# Mutating a nanobody against bacterial arsenate reductase

Target, bacterial arsenate reductase: MPLTVTLYHNNRCSKSRAALSLLQVRGVKTKVVDYLHSPPSFDELQSIFEKLGAESPRVMMRVKDDLYCELGLDNPDLSNDDLLRAVAEHPKLLERPIVVSGDKAAIGRPLENIEALL

Starting nanobody, numbered sequentially along the chain: QVQLQESGGGLVQAGGSLRLSCAASGRTLSDFNMGWFRKAPGKEREFVAAISAEGGSTYYADSVKGRFAFSRDNAKNTVYLQMNSLKPEDTAVYYCVAAPVTTDSDGIIEPTFYWGQGTQVTVSS

In silico complex, binder last:
Amino acid sequence: MPLTVTLYHNNRCSKSRAALSLLQVRGVKTKVVDYLHSPPSFDELQSIFEKLGAESPRVMMRVKDDLYCELGLDNPDLSNDDLLRAVAEHPKLLERPIVVSGDKAAIGRPLENIEALL
Amino acid sequence: QVQLQESGGGLVQAGGSLRLSCAASGRTLSDFNMGWFRKAPGKEREFVAAISAEGGSTYYADSVKGRFAFSRDNAKNTVYLQMNSLKPEDTAVYYCVAAPVTTDSDGIIEPTFYWGQGTQVTVSS
Repeated sequence: MPLTVTLYHNNRCSKSRAALSLLQVRGVKTKVVDYLHSPPSFDELQSIFEKLGAESPRVMMRVKDDLYCELGLDNPDLSNDDLLRAVAEHPKLLERPIVVSGDKAAIGRPLENIEALL
Repeated sequence: QVQLQESGGGLVQAGGSLRLSCAASGRTLSDFNMGWFRKAPGKEREFVAAISAEGGSTYYADSVKGRFAFSRDNAKNTVYLQMNSLKPEDTAVYYCVAAPVTTDSDGIIEPTFYWGQGTQVTVSS
């Protein structure tokens, strides 16, 4: 049974386009999610975070974005759920590309992280 | 509707080098992500290298990283795989592939490959 991976994608982002290209050349069936127009829910973001295996949701956030600073998200007292809720409310904060394959996920920065899932 | 023709395979001693070429006709390669796969007897077909249509980013299997270099020449509608420090384990039929760049931004994408006919590389010890 072929494994379908999910790609959280922004076609205006060169690294996101590179991730899609890599998945295509590797022959991987891909569910593409345009997360700016079909934003992931809090539960979906929580699932991504768990599959990344990281200590903080900040790894899946665009921490250099002006909105991140304006919302005060660098505050170390914020919980993981507070951060994930912020991404759910403001999808532009989601780091991209992200690939989810089964129980694991990777952020394609660098793109080699996605290769490791394949 | 792209046709791919590989060349440059052959017999080489271990430690030697070969350069594979893959020339396209029917469509321009600038519209494709390109890859190389290889098939050795008794093994499944395995990924070797890829080069993106945009930006020319390259990706390599761990077994060839640092020894192989993938390049693209859109003016000649050709891609190349420079293979250095060859080992007997590199013996295989090498296939060039072209994967169309898609603009779909949501939904399920089934990959489509255009495959070359393959070129034999044999590395003697």

Every structure and binding outcome here was computed from a model, and none was measured.

## p.Asn33Asp

For this binder, p.Asn33Asp was predicted to hinder binding. In the template, the best design so far, Asn33 of CDR1 hydrogen-bonded to target Ser21 and lay against Val25. The mutant could not be placed reliably. Aspartate is similar in size, so its charge or its inability to donate a side-chain hydrogen bond may have been the problem.

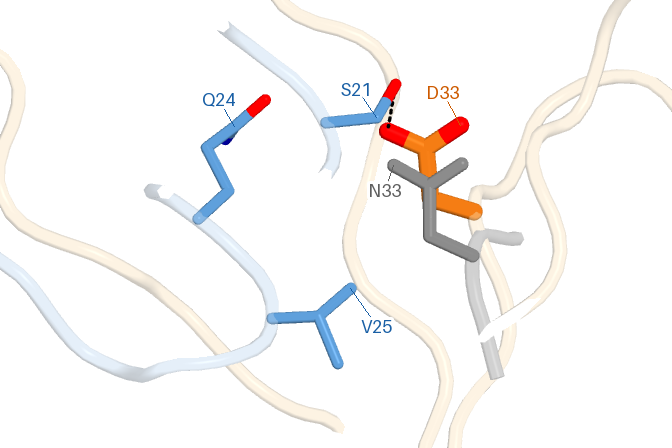
The p.Asn33Asp site near target Ser21, Gln24 and Val25, with the old side chain gray, the new one orange and target residues blue. These views use one predicted model apiece and draw its polar contacts as dashes; the description keeps to bonds found in a majority of the models.

## p.Asn33Arg

Here p.Asn33Arg sharply lowered predicted binding, and no dependable pose emerged. A long, charged side chain probably fitted poorly where the compact asparagine had met target Ser21 and Val25. The template kept Asn33.

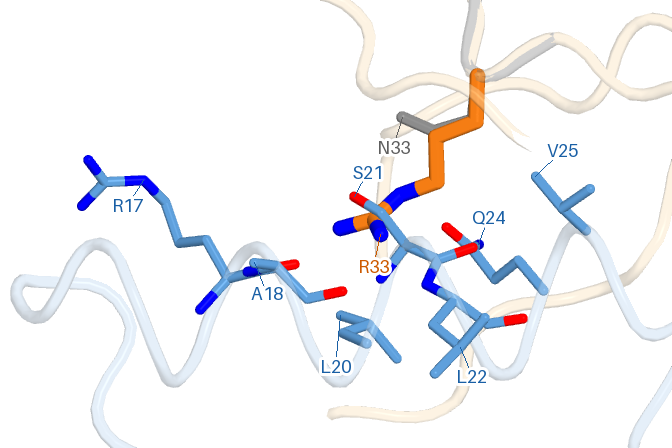
The p.Asn33Arg mutant laid onto the template's pose, near target Arg17, Ser21 and Val25.

## p.Ala99Tyr/p.Pro111Trp

The computed outcome for p.Ala99Tyr/p.Pro111Trp, relative to the template, was a large loss. In CDR3, Ala99 had rested against target Gln24 and Val25, and Pro111 against Gly27, Val28 and Lys29. The mutant's position was uncertain. Either aromatic ring could have crowded these close contacts, and the pair was dropped.

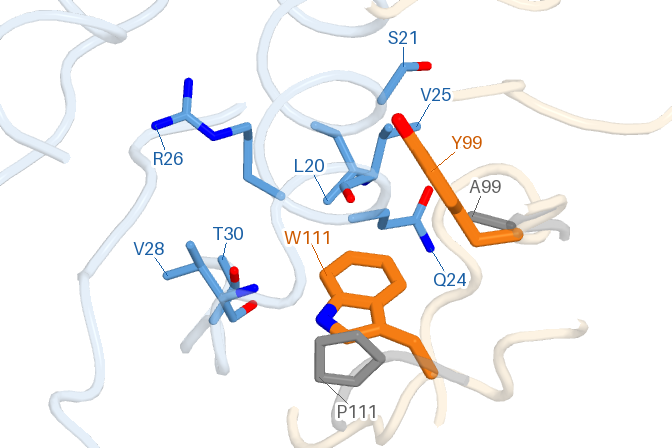
The p.Ala99Tyr/p.Pro111Trp mutant laid onto the template's pose, near target Gln24, Val25 and Val28.

## p.Pro100Glu/p.Gly107Phe

The p.Pro100Glu/p.Gly107Phe mutant was expected to bind less avidly than the template. In CDR3, Pro100 had only grazed target Gln24, while Gly107 had formed a backbone hydrogen bond with Val32. The model settled on no convincing pose. Proline restricts a backbone and glycine permits unusual angles, so either mutation might have reshaped the loop.

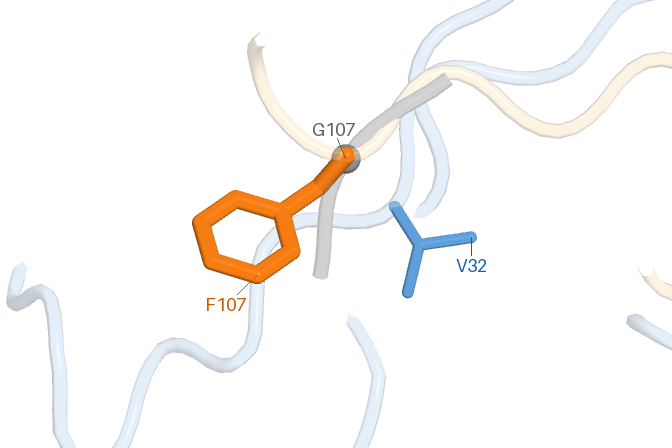
The p.Gly107Phe site beside target Val32.

## p.Tyr59Arg/p.Phe113Leu

For this binder, p.Tyr59Arg/p.Phe113Leu was predicted to help binding. Tyr59 of CDR2 had contacted target Leu22 and Leu111. Arg59 kept the Leu111 contact and added a salt bridge to Glu115, plausibly because arginine offers both a nonpolar stem and a charged tip. In CDR3, Leu113 only brushed target Gln24, Val25 and Gly27, where phenylalanine had sat firmly. Binder Glu54 also settled against target Arg17. The mutations' separate contributions were unresolved, and both entered the template.

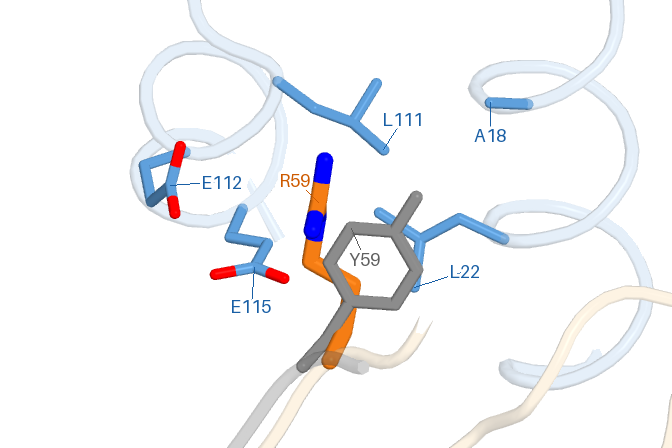
The p.Tyr59Arg site with target Leu22, Leu111, Glu112 and Glu115.

## p.Thr102Val/p.Ser105Thr

Here p.Thr102Val/p.Ser105Thr raised predicted binding. In CDR3, Thr102 had scarcely reached target Leu20 and Gln24, whereas Val102 nestled against Gln24. Ser105 had made a backbone hydrogen bond with target Asp34, while Thr105 instead contacted His9 and Asn11. These small increases in nonpolar surface may have improved the fit. The pair was carried forward.

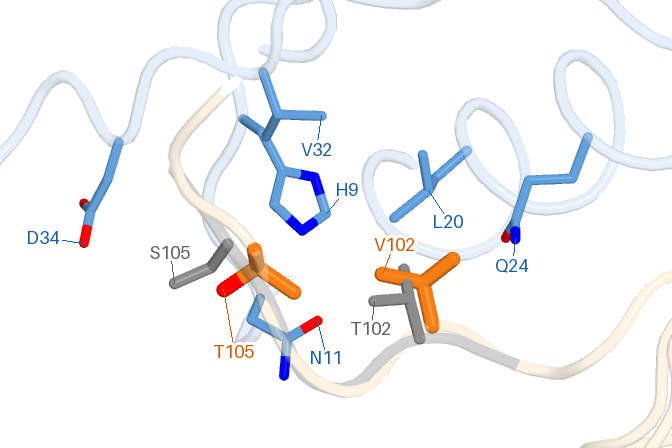
The p.Thr102Val/p.Ser105Thr sites with target His9, Asn11, Leu20, Gln24 and Asp34.

## p.Arg59His/p.Leu113Phe

The computed outcome for p.Arg59His/p.Leu113Phe was a loss against the template. In that model, Arg59 had formed salt bridges with target Glu112 and Glu115. The shorter, mostly neutral histidine contacted Leu22 and Leu111 without those bridges. Phe113 added target Val25 to leucine's Gly27 contact, but binder Ala99 lost touch with Gln24 and Val25. Either change could have been responsible, and neither was kept.

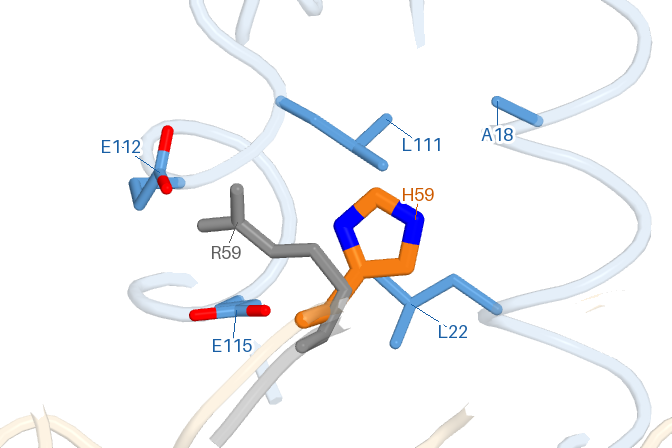
The p.Arg59His site with target Leu22, Leu111, Glu112 and Glu115.

## p.Val102Ala

The p.Val102Ala mutant was expected to bind about as well as the template. Alanine gave up valine's close contact with target Gln24, only skimming it and Leu20. That contact therefore seemed to contribute little by itself. With no clear gain, Val102 stayed.

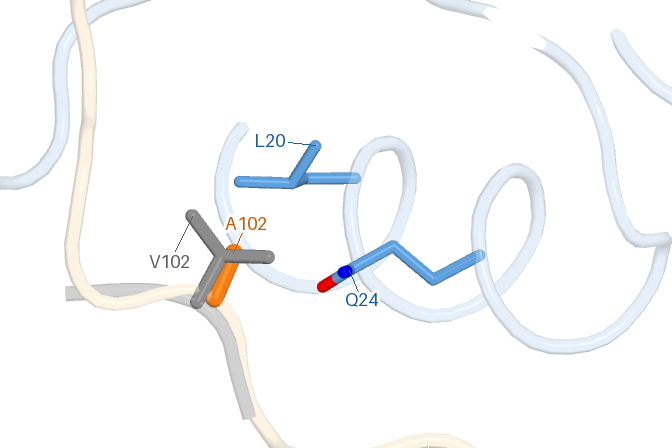
The p.Val102Ala site beside target Leu20 and Gln24.

## p.Asn33Leu/p.Pro111Glu

For this binder, p.Asn33Leu/p.Pro111Glu was predicted to hinder binding severely, and its pose was unreliable. Leucine could not reproduce Asn33's hydrogen bond to target Ser21. Glutamate replaced the rigid ring lying along target Gly27, Val28 and Lys29 with a flexible, charged chain. The damage could have come from either site.

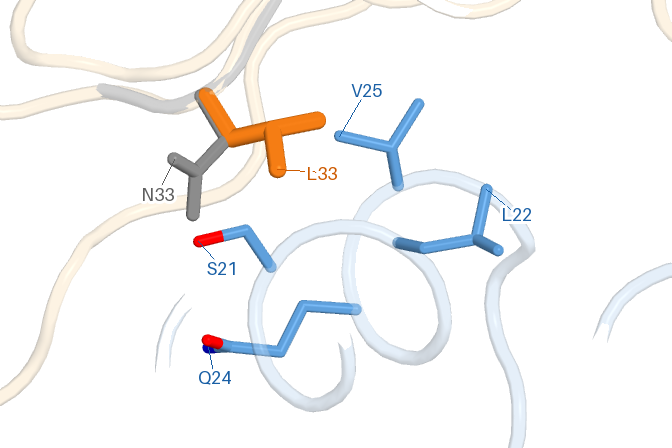
The p.Asn33Leu site laid onto the template's pose, near target Ser21, Leu22 and Val25.

## p.Arg59Tyr/p.Thr105Ser

Here p.Arg59Tyr/p.Thr105Ser kept predicted binding roughly steady. Tyr59 lost arginine's salt bridges but lay against target Leu22, Leu111, Glu112 and Glu115. Ser105 left target His9 and Asn11 and only grazed Val32. In the framework, Phe37 gained contact with target Arg26, and Phe47 with Leu22. Broader packing may have offset the losses, suggesting that the salt bridges were not indispensable. The template was unchanged.

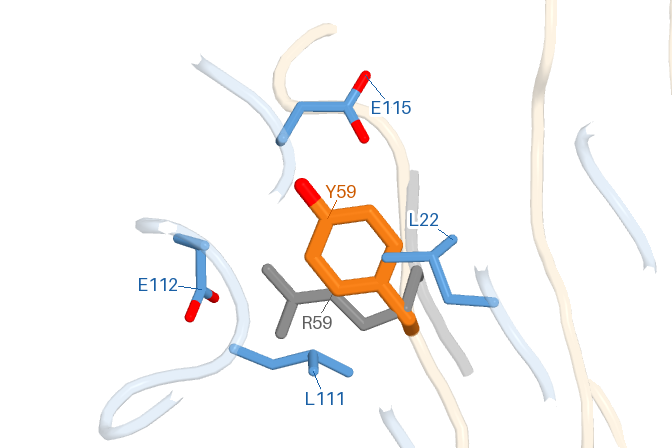
The p.Arg59Tyr site with target Leu22, Leu111, Glu112 and Glu115.

## p.Asp106Ser/p.Pro111Ser

The computed outcome for p.Asp106Ser/p.Pro111Ser was a loss relative to the template. Asp106 of CDR3 had hydrogen-bonded to the backbone of target Asp34, which Ser106 hardly reached. Ser111 gained a hydrogen bond to target Gln24 but surrendered proline's contacts with Gly27, Val28 and Lys29. The new bond apparently could not repay the combined losses, and both mutations were discarded.

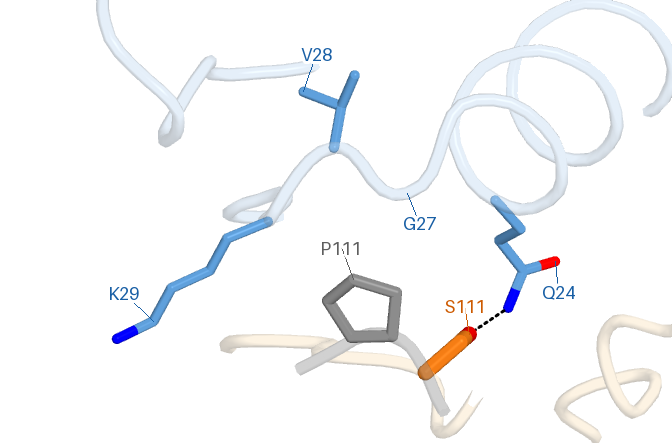
The p.Pro111Ser site with target Gln24, Gly27, Val28 and Lys29.

## p.Glu54Gln/p.Gly107Trp

The p.Glu54Gln/p.Gly107Trp mutant was expected to bind far less avidly than the template, and no trustworthy pose was found. Glutamine removed the charge behind the salt bridge between CDR2's Glu54 and target Arg17. Tryptophan added bulk where Gly107 had paired with the backbone of target Val32. Either offered a plausible explanation.

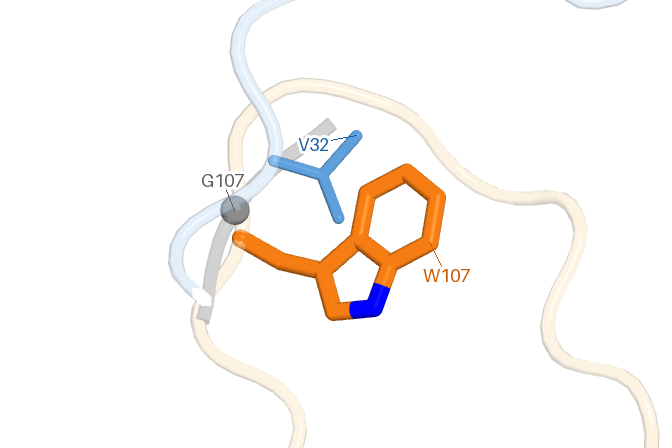
The p.Gly107Trp site beside target Val32.

## p.Pro100Ser

For this binder, p.Pro100Ser was predicted to hinder binding. In the current template, Pro100's backbone hydrogen-bonded to target Gln24, but Ser100 made no stable target contact. The effects spread: binder Glu54 lost its salt bridge to Arg17, Ala50 left Val25, and Phe47 shifted from Arg26 to Leu22. Binder Pro111 gained contact with Gln24, while Asp62 approached the like-charged target Glu112. Proline's rigidity may have helped position the whole binder, and it was retained.

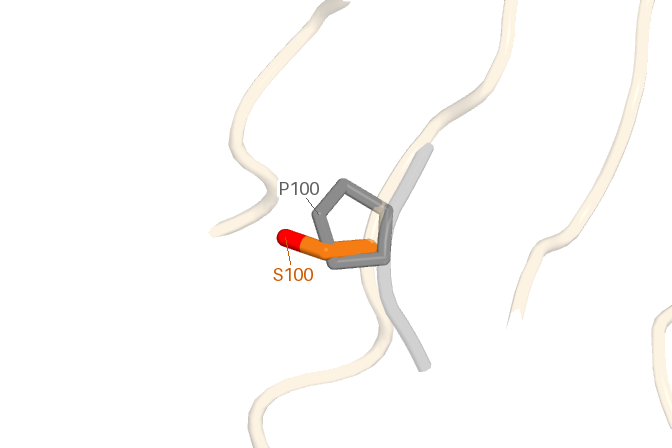
The p.Pro100Ser site, with the template laid onto the mutant's pose and no target residue close enough to draw.

## p.Ser52Leu

Here p.Ser52Leu strongly raised predicted binding. Ser52 of CDR2 had made only glancing contact with target Ser21, whereas leucine sat against both Ala18 and Ser21. Its larger nonpolar side chain probably filled unused space along this helix. Binder Phe37 also gained contact with target Arg26, and Leu113 with Val25, although Glu54 lay less closely against Arg17. This mutant became the template.

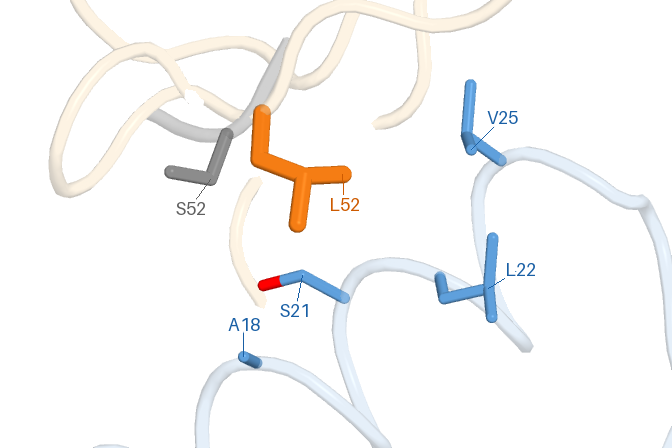
The p.Ser52Leu site with target Ala18, Ser21, Leu22 and Val25.

## p.Gly107Thr/p.Leu113Tyr

The computed outcome for p.Gly107Thr/p.Leu113Tyr was a large loss against the new template. Thr107 preserved the backbone hydrogen bond with target Val32. Tyr113 kept leucine's Val25 contact and added hydrogen bonds to the backbone of target Gln24, Val25 and Gly27. Binder Thr105 moved from His9 to Val32 and Asp34, and Glu54 drew closer to Arg17. These contacts did not explain the loss, and neither mutation was kept.

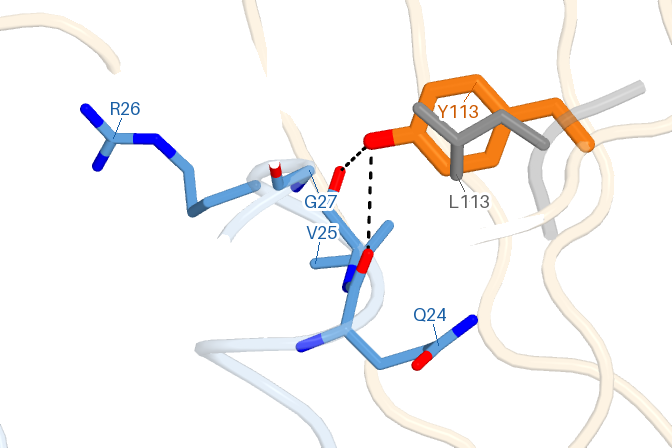
The p.Leu113Tyr site with target Gln24, Val25, Arg26 and Gly27.

## p.Asn33Ser/p.Arg59Asn

The p.Asn33Ser/p.Arg59Asn mutant was expected to bind less avidly than the template. Ser33 kept asparagine's contact with target Val25 but lost Ser21. Asn59 still touched target Leu22 and Glu115, but lost Leu111 and the salt bridges to Glu112 and Glu115. Binder Glu54 gained packing against Arg17. The shorter side chains probably covered too little of the target, though their separate costs were unknown.

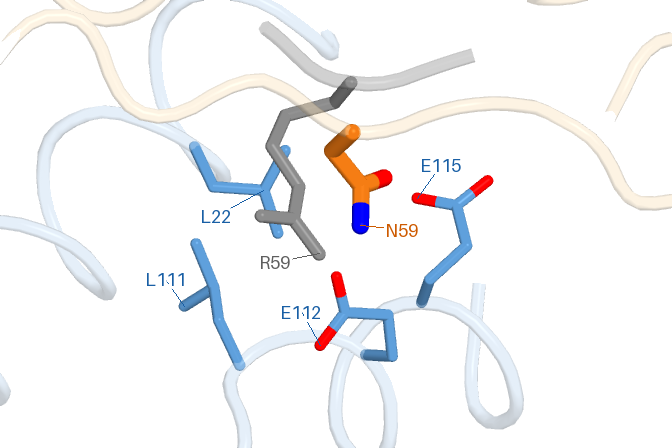
The p.Arg59Asn site with target Leu22, Leu111, Glu112 and Glu115.

## p.Asn33His

For this binder, p.Asn33His was predicted to hinder binding severely. Histidine contacted target Ser21 and Val25, as asparagine had, and reached Leu22 too, but the nanobody adopted a different pose. The ring may not have fitted the original arrangement, so its extra contact was no evidence of a better fit. Asn33 stayed.

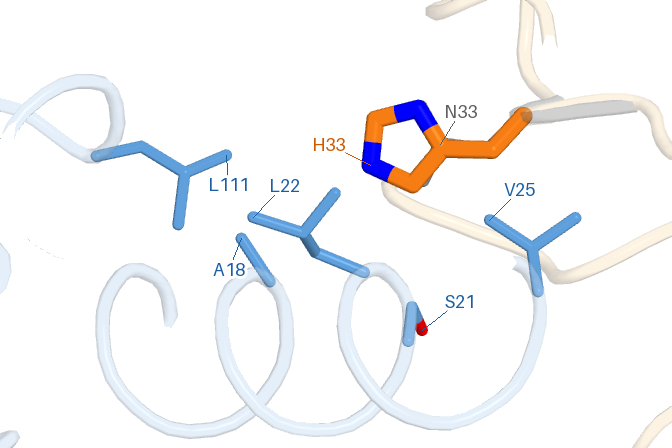
The p.Asn33His site, with the template laid onto the mutant's pose, near target Ser21, Leu22 and Val25.

## The final design

The best design carried p.Ser52Leu/p.Tyr59Arg/p.Thr102Val/p.Ser105Thr/p.Phe113Leu. It had a confidently modelled interface and was predicted to bind far better than the starting nanobody.

Final sequence: QVQLQESGGGLVQAGGSLRLSCAASGRTLSDFNMGWFRKAPGKEREFVAAILAEGGSTRYADSVKGRFAFSRDNAKNTVYLQMNSLKPEDTAVYYCVAAPVVTDTDGIIEPTLYWGQGTQVTVSS

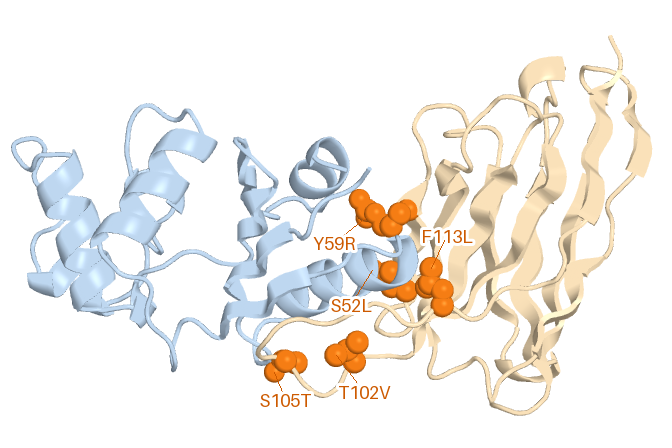
The whole final complex, with the target pale blue, the binder pale orange and side chains that differ from the start as orange spheres.

## What this target wants from a binder

Along the target helix spanning Arg17 to Arg26, the predictions favored nonpolar leucine at binder position 52, the only mutation that brought a gain alone, and compact, neutral asparagine at 33. Ala50, Ala99 and Leu113 surrounded target Val25, framework Phe37 and Phe47 met Arg26, and acidic Glu54 paired with Arg17. Position 59 appeared to suit a large side chain reaching both the leucines and the glutamates around target Leu111: arginine was retained, and tyrosine was comparable when paired with Ser105.

In CDR3, Gly107 and Ile109 made backbone hydrogen bonds with target Val32 and Thr30, Ile108 lay against Lys29 and Lys31, and Glu110 formed a salt bridge with Lys29. The predictions favored preserving this arrangement along with Pro100, Asp106 and Pro111, whereas position 102 accepted valine or alanine.

They disfavored charge or extra bulk at 33 and the loss of Pro100. Every mutant that replaced Gly107 or Pro111 was also predicted to bind worse, although each carried a second mutation, so those cautions were less certain.